User: What surface does this antibody Fv cover on its target, an N-acetyltransferase?

Target: MSRDQKRKLMKPRRPETEKSSISIRKYLKPGDIGMVIHLHGVVYSEEQGWDETFDGYVAGPIARFATSRSERERIWIVEVEKAGEGRVVGSAAVVKASEEEAQLRWLLLAPEVRGLGLGRRLAEEAVEFSRSVGYPSIFLWTVRGLEAAESLYESLGFEETEEKTSEIWGGVVTEVRYDLKL

Starting Fv: VH: EVQLLESGGGLVQPGGSLRLSCAASGFIVIEQEMSWVRQAPGKGLEWVSSILPVSTSTYYADSVKGRFTISRDNSKNTLYLQMNSLRAEDTAVYYCARGGAGIIGGGEIFGVWGQGTTVTVSS VL: QAVLTQPASLSASPGASASLTCTLRSGISVGKYAIYWYQQKPGSPPQYLLRYHNDFSKQQGSGVPSRFSGSKDASANAGILLISGLQSEDEADYYCMISYDRGYVFGGGTKLTVL

Here is the predicted structure of the unmutated complex.
Amino acid sequence: MSRDQKRKLMKPRRPETEKSSISIRKYLKPGDIGMVIHLHGVVYSEEQGWDETFDGYVAGPIARFATSRSERERIWIVEVEKAGEGRVVGSAAVVKASEEEAQLRWLLLAPEVRGLGLGRRLAEEAVEFSRSVGYPSIFLWTVRGLEAAESLYESLGFEETEEKTSEIWGGVVTEVRYDLKL
Amino acid sequence: EVQLLESGGGLVQPGGSLRLSCAASGFIVIEQEMSWVRQAPGKGLEWVSSILPVSTSTYYADSVKGRFTISRDNSKNTLYLQMNSLRAEDTAVYYCARGGAGIIGGGEIFGVWGQGTTVTVSS
Amino acid sequence: QAVLTQPASLSASPGASASLTCTLRSGISVGKYAIYWYQQKPGSPPQYLLRYHNDFSKQQGSGVPSRFSGSKDASANAGILLISGLQSEDEADYYCMISYDRGYVFGGGTKLTVL
């Protein structure tokens, strides 16, 4: 049951009595994966000019994660709720890269929820979860020029360890690896 | 269960052409960086070409640029190397290999290899 | 000038340790690169062993014994593969590799003999 979402959508709108809240869920609901893919595609197209092939870079791996994740893996979904209806506005995940390494993936916030400390909170929760389930280290790949993301990772003690320059997503992109000992 | 199986090697004259195939099983080829690496008789390993995940972006060693073309057929889960204008120095065992640096994947570059297929360029 | 240089051969006794070096060309700092290591036995394809960038960024290939490990010697501008407790099956060719210049570059390989 959609928690009366269909029933609420059939009612007249009452915006003046609605309160919105931001919550972070640690479980998936129907539609979440599609929304994470959508956010990645649209946000990076607008902010970086990347083309539609980036959606595929996200879609394949996240679909497999959603159906096969283990107890050493986790996803966070950032949701804005109004009148009992939620909208996905961000994500983060810890994926098992090997027995020794966790990987932080799909960390993104829609622009309307930035500047609230949520990005740092998600990254910190991912790091702490990775430590709690026994990984000796965690790494991530990001893109040179995403200055807010690079600053965040550096402030958490991540160190740049590799880079790769390629022609992808409709442009020349330098991918950067960051690592943190846990 | 992950396997790579190369085929299409053989004897060819200088200036000739040959197409190598690498059938993949246990994973989806488009989701991985895939590469060709060669080894001339009695010599070391030499990277030849790579194709990036999801995209059509390709990279080549200078020694093969303009002569070799890497591609894949996602419906057959198969990687290819079209080799044109072959030279004696192209004589080698050609391996396909899975993995590369970047956002997709677990960070193992050339983590999985095929058995290789032999190309001999001789008059 | 080769980007990566490895000695052609190295011999060591069973039970001892072997230290295989992978030296980067002058002007290319080993501190900037993750070093990838591969083993190749006669008649077989190469196999991935491990990656080493530093003690916070390293990874052992699946099924690779812990007696194989990576390190770096910054003063020699070199990556190092250490094999401790040598066994007869460790006799093989060993290659280092880095991601370099929008591609990949291998060293010339070292033939390890276990006598």

Model: It covers several strands and a neighboring helix. With each chain numbered sequentially, the heavy chain meets target Tyr57, Trp141 and Lys164, while the light chain lies over target Thr161, Glu162 and Asp179. All structures and outcomes here are computed predictions, not laboratory measurements.

User: What happens with heavy-chain Pro53Phe plus light-chain Lys32Asn?

Model: The proline rests against target Tyr57 and hydrogen-bonds to it through its backbone; the lysine grazes target Thr161. This candidate ranks far lower than the start. It has no reliably modelled pose, so contacts cannot explain the drop.

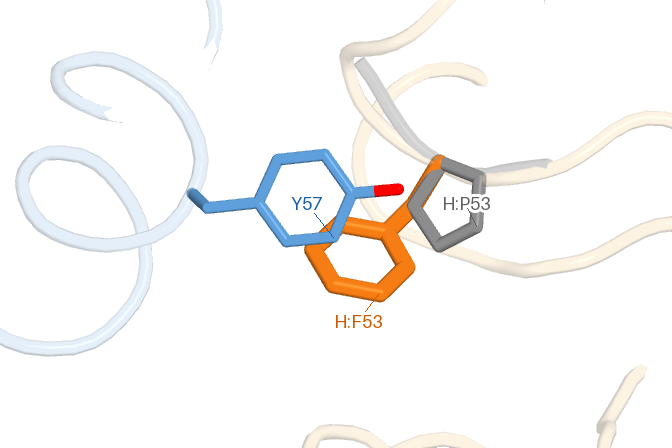
Heavy-chain Pro53Phe is overlaid on the earlier pose near target Tyr57, with the old side chain gray, the new one orange and the target blue. Here and below, any dashes link polar atoms that lie close in one sampled model; the discussion ignores those that don't recur across predictions.

User: And heavy-chain Ser55Ile?

Model: The serine brushes target Tyr57 and Ile168. Computed binding goes down relative to the start. Isoleucine settles against both and target Thr53, but heavy-chain Pro53 stops packing against Tyr57, so the added bulk may disturb its loop.

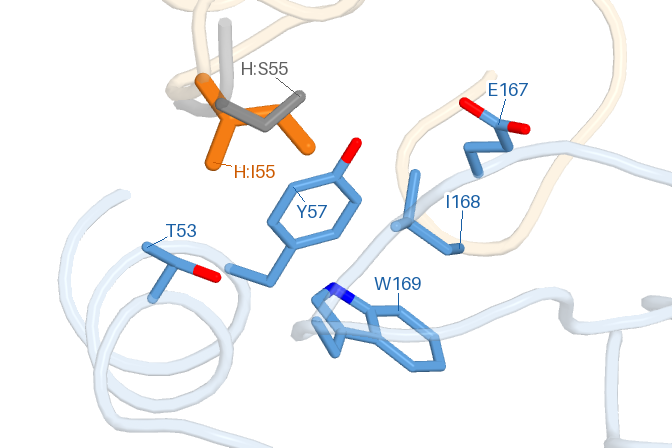
Heavy-chain Ser55Ile is shown with target Thr53, Tyr57 and Ile168.

User: What about heavy-chain Pro53Glu with heavy-chain Ala101Asp?

Model: The proline contacts target Tyr57, while the alanine lies against target Trp141 and Lys164, its backbone bonding to the lysine. The pair is predicted to bind far more weakly, leaving the start as the current lead. No trustworthy pose emerges, and neither swap can be blamed alone.

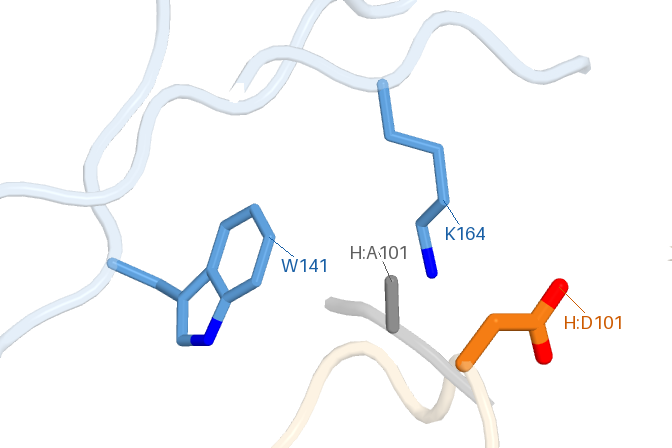
Heavy-chain Ala101Asp appears beside target Trp141 and Lys164.

User: How does light-chain Ser99Tyr fare?

Model: This CDR-L3 serine has no consistent target contact. The swap is computed to be favorable and gives the new current lead. Tyrosine lies along target Lys164 and hydrogen-bonds to the backbone of target Thr165, probably spanning a gap that serine cannot. Light-chain Tyr104 also gains a hydrogen bond to Lys164, and light-chain Arg51 a salt bridge to target Glu162.

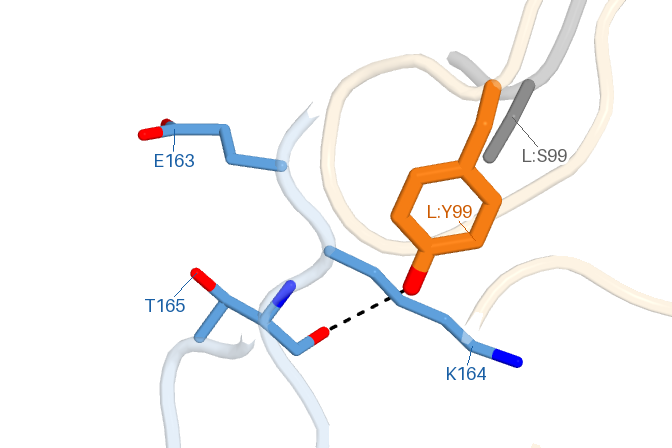
Light-chain Ser99Tyr is drawn with target Glu163, Lys164 and Thr165.

User: And light-chain Tyr99Trp at the same spot?

Model: The tyrosine engages target Lys164 and Thr165. Its replacement ranks far below the current lead. Tryptophan still meets Lys164, but the Thr165 bond and the light-chain Arg51 bridge to target Glu162 disappear. Tyrosine's hydroxyl and shape seem to matter beyond simply having a ring.

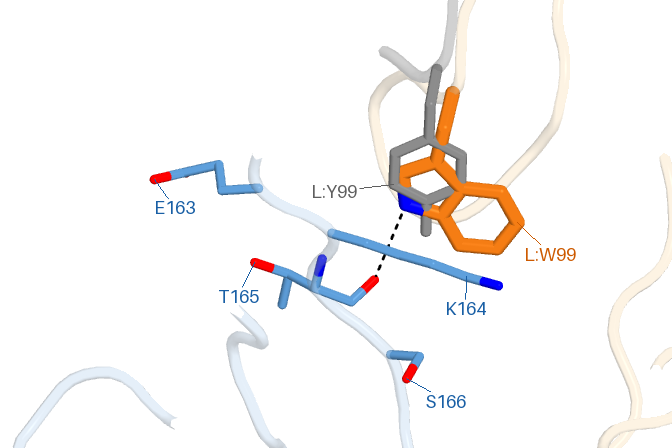
Light-chain Tyr99Trp is shown near target Lys164, Thr165 and Ser166.

User: What does heavy-chain Ala101Ile do?

Model: This CDR-H3 alanine touches target Trp141 and Lys164. The candidate is predicted to bind more tightly, so the swap joins light-chain Tyr99 in the current lead. Isoleucine keeps both partners and the backbone bond to Lys164, though light-chain Tyr104 loses its own bond there. The contacts alone do not explain the gain; perhaps isoleucine covers the tryptophan ring and lysine stem more fully.

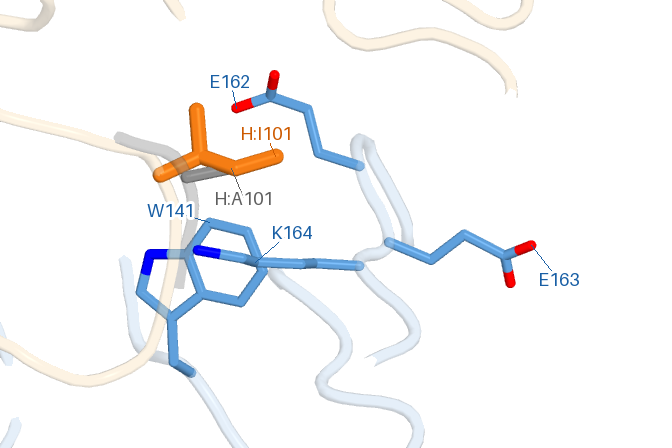
Heavy-chain Ala101Ile sits beside target Trp141 and Lys164.

User: What about heavy-chain Glu33Trp?

Model: This CDR-H1 glutamate forms a salt bridge with target Lys164. Computed binding goes down sharply. Tryptophan leans on the lysine, and heavy-chain Ser55 picks up target Thr53, but that packing apparently cannot replace the charge pairing.

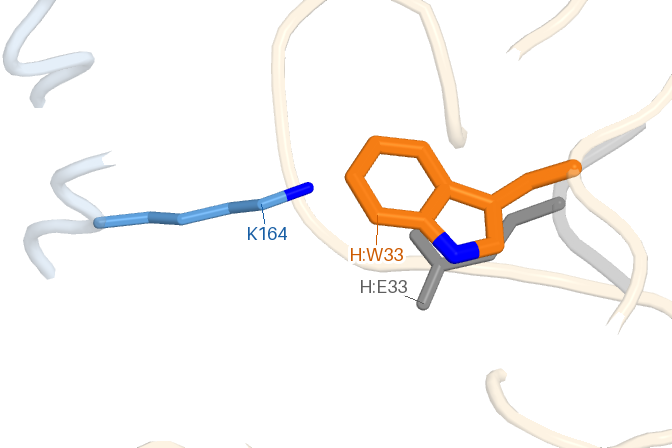
Heavy-chain Glu33Trp is pictured with target Lys164.

User: Suppose heavy-chain Ile101Gly and Gly106Ile come together?

Model: The isoleucine presses against target Trp141 and Lys164, and the glycine's backbone bonds to target Gln103. The combination is predicted to be harmful. Position 101 keeps only its backbone bond, while position 106 trades its bond for glancing contact with target Gln103 and Arg105. Heavy-chain Gly102 also loses its bond to Trp141. Either swap could be unsettling CDR-H3.

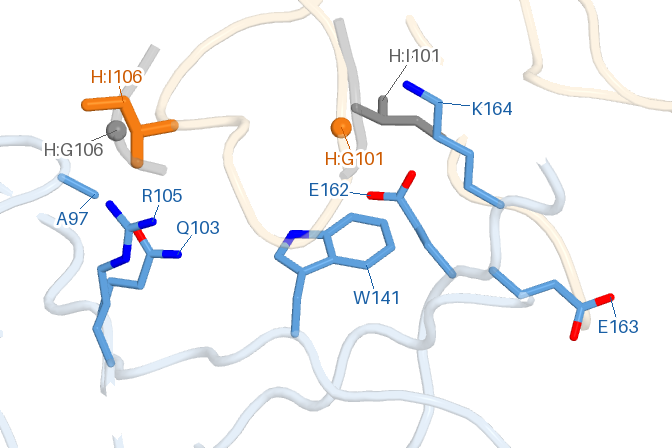
Heavy-chain Ile101Gly and Gly106Ile appear with target Gln103, Arg105, Trp141 and Lys164.

User: And heavy-chain Ile101Trp with Gly106Asp in that chain?

Model: The old residues again hold target Trp141, Lys164 and Gln103. This candidate ranks lower. Tryptophan extends its reach to target Glu162 and Glu163, but light-chain Tyr36 loses its hydrogen bond to Glu162, and the aspartate finds no lasting partner. Crowding at 101 or losing glycine at 106 may be responsible.

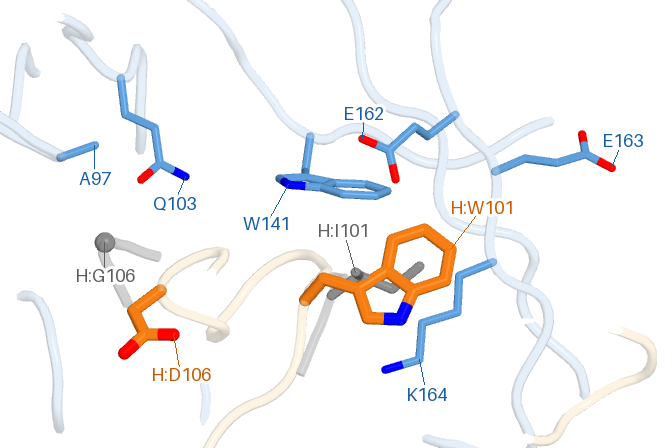
Heavy-chain Ile101Trp and Gly106Asp are drawn with target Gln103, Trp141, Glu162 and Lys164.

User: What comes of heavy-chain Ile103Met plus light-chain Asn54Leu?

Model: The isoleucine nestles among target Trp141, Trp169 and Glu175, with backbone bonds to target Arg105 and Glu175. The asparagine skims target Glu159 and Thr161. Computed binding goes up, and both swaps enter the current lead. Methionine retains the isoleucine's contacts and adds target Tyr57, plausibly through its longer, flexible reach. Leucine only grazes Thr161, but light-chain Phe56 gains contacts with target Ser137 and Leu180, so either swap may contribute.

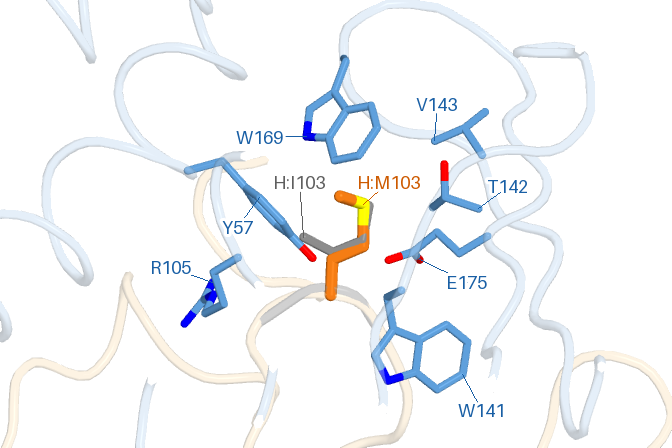
Heavy-chain Ile103Met is shown among target Tyr57, Trp141, Trp169 and Glu175.

User: How about heavy-chain Ser55Thr and Gly107Ile?

Model: Neither old residue holds steadily to the target in the current lead. The pair is predicted to be harmless, ranking about level, and is not kept. Threonine meets target Thr53 and Ile168, and isoleucine meets target Ala97 and Ser98. These added contacts bring no evident net benefit.

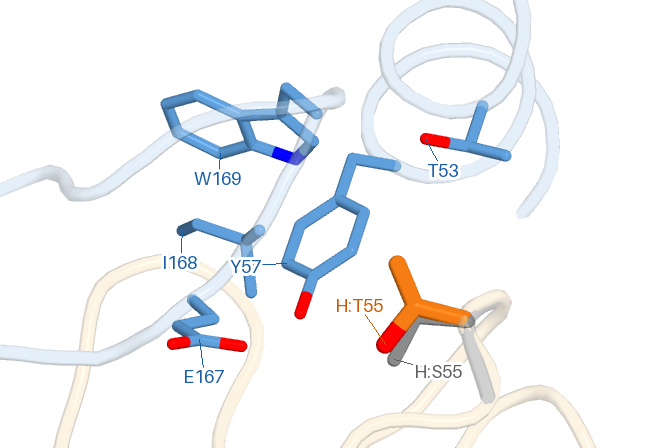
Heavy-chain Ser55Thr appears near target Thr53, Tyr57 and Ile168.

User: And heavy-chain Ile104Asn with light-chain His53Phe?

Model: The isoleucine rests on target Tyr57; the histidine lies against target Thr161 and bonds to its backbone. Together the swaps are predicted to be helpful, and both carry forward. Asparagine stays against Tyr57 while hydrogen-bonding to its backbone and to target Arg105. Phenylalanine gives up histidine's bond but covers target Thr161 and Glu162. The amide may suit its partly polar surroundings, although the two effects are not separated.

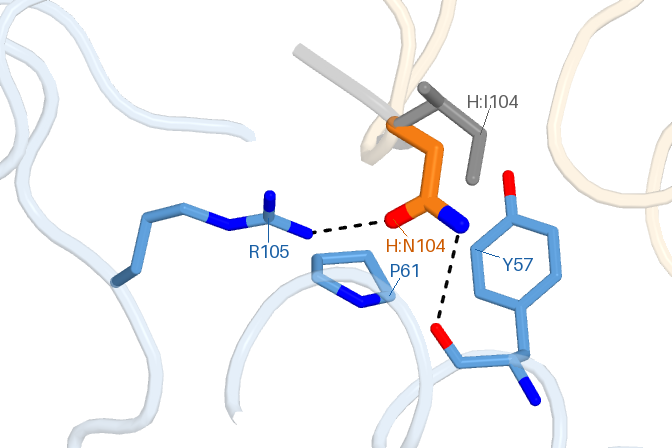
Heavy-chain Ile104Asn is pictured with target Tyr57, Pro61 and Arg105.

User: What happens with heavy-chain Ser55Tyr and Gly102Val?

Model: The serine now lightly contacts target Glu167 and Ile168, and the glycine's backbone bonds to target Trp141. This pair is computed to be unfavorable. Tyrosine reaches target Thr53, and valine meets target Trp141, Lys164 and Glu175. However, backbone bonds from heavy-chain positions 101, 102 and 103 to target Lys164, Trp141 and Arg105 vanish. A side chain at 102 may displace the loop, though the tyrosine could share the blame.

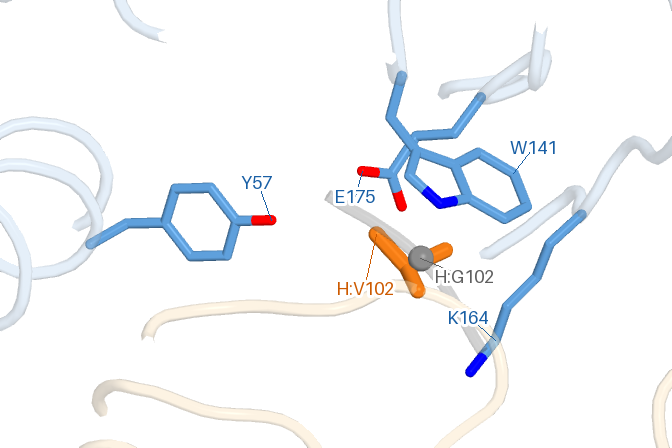
Heavy-chain Gly102Val is drawn beside target Trp141, Lys164 and Glu175.

User: What about heavy-chain Ile101Glu with light-chain Tyr99Thr?

Model: Both old residues flank target Lys164, with isoleucine also on target Trp141 and tyrosine bonded to target Thr165. The candidate is predicted to bind much more weakly. Glutamate instead touches target Pro61 and forms salt bridges with target Arg64 and Arg105, while threonine makes no stable contact. Neighboring CDR-H3 residues change partners too, suggesting a rearrangement whose cost the new bridges do not repay.

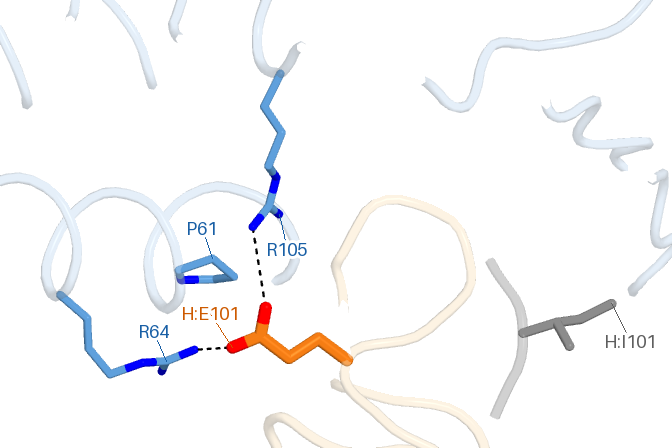
Heavy-chain Ile101Glu is shown near target Pro61, Arg64 and Arg105, with the old binder overlaid on the new pose.

User: And heavy-chain Leu52Ala?

Model: This CDR-H2 leucine only skirts target Lys164, Ser166, Glu167 and Ile168. Computed binding is essentially unchanged, so the current lead stays. Alanine keeps a faint contact with Ile168, and heavy-chain Ser55 meets target Thr53. The leucine probably contributes little.

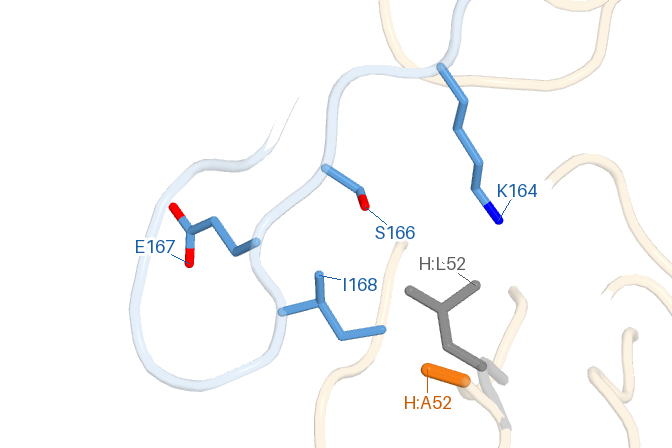
Heavy-chain Leu52Ala appears with target Lys164, Ser166, Glu167 and Ile168.

User: Which design ranks highest overall?

Model: The one carrying heavy-chain Ala101Ile, Ile103Met and Ile104Asn with light-chain His53Phe, Asn54Leu and Ser99Tyr. It ranks far higher than the start, and its interface is confidently predicted.

Final Fv: VH: EVQLLESGGGLVQPGGSLRLSCAASGFIVIEQEMSWVRQAPGKGLEWVSSILPVSTSTYYADSVKGRFTISRDNSKNTLYLQMNSLRAEDTAVYYCARGGIGMNGGGEIFGVWGQGTTVTVSS VL: QAVLTQPASLSASPGASASLTCTLRSGISVGKYAIYWYQQKPGSPPQYLLRYFLDFSKQQGSGVPSRFSGSKDASANAGILLISGLQSEDEADYYCMIYYDRGYVFGGGTKLTVL

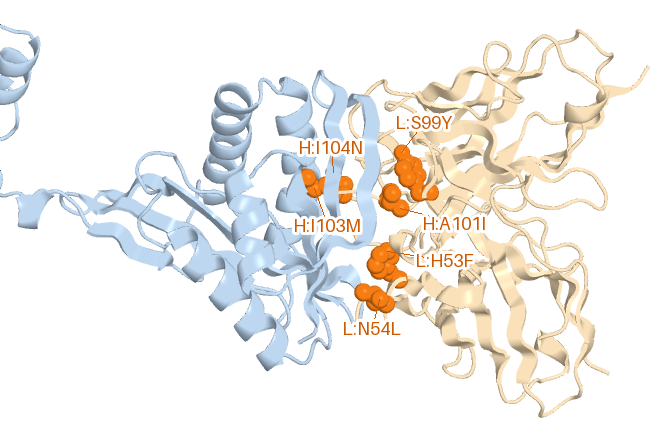
The whole complex shows the target in pale blue and the binder in pale orange, with side chains changed from the start as orange spheres.

User: What does this target want from a binder?

Model: The predictions favor surrounding target Lys164 with an acid at heavy-chain 33, isoleucine at heavy-chain 101 and tyrosine at light-chain 99, each supported by a single swap. They also favor a CDR-H3 whose backbone can bond to target Trp141, Arg105 and Glu175. Paired swaps suggest, less firmly, glycines at heavy-chain 102 and 106, flexible hydrophobic methionine at 103, a small amide at 104, and phenylalanine at light-chain 53.

They disfavor tryptophan at heavy-chain 33 or light-chain 99 and bulky residues at heavy-chain 55. Replacing heavy-chain Pro53 or putting an acid at heavy-chain 101 also looks risky, though these appear only in pairs. Extra packing tends to be favored only when the salt bridge to target Lys164 and the CDR-H3 backbone bonds survive.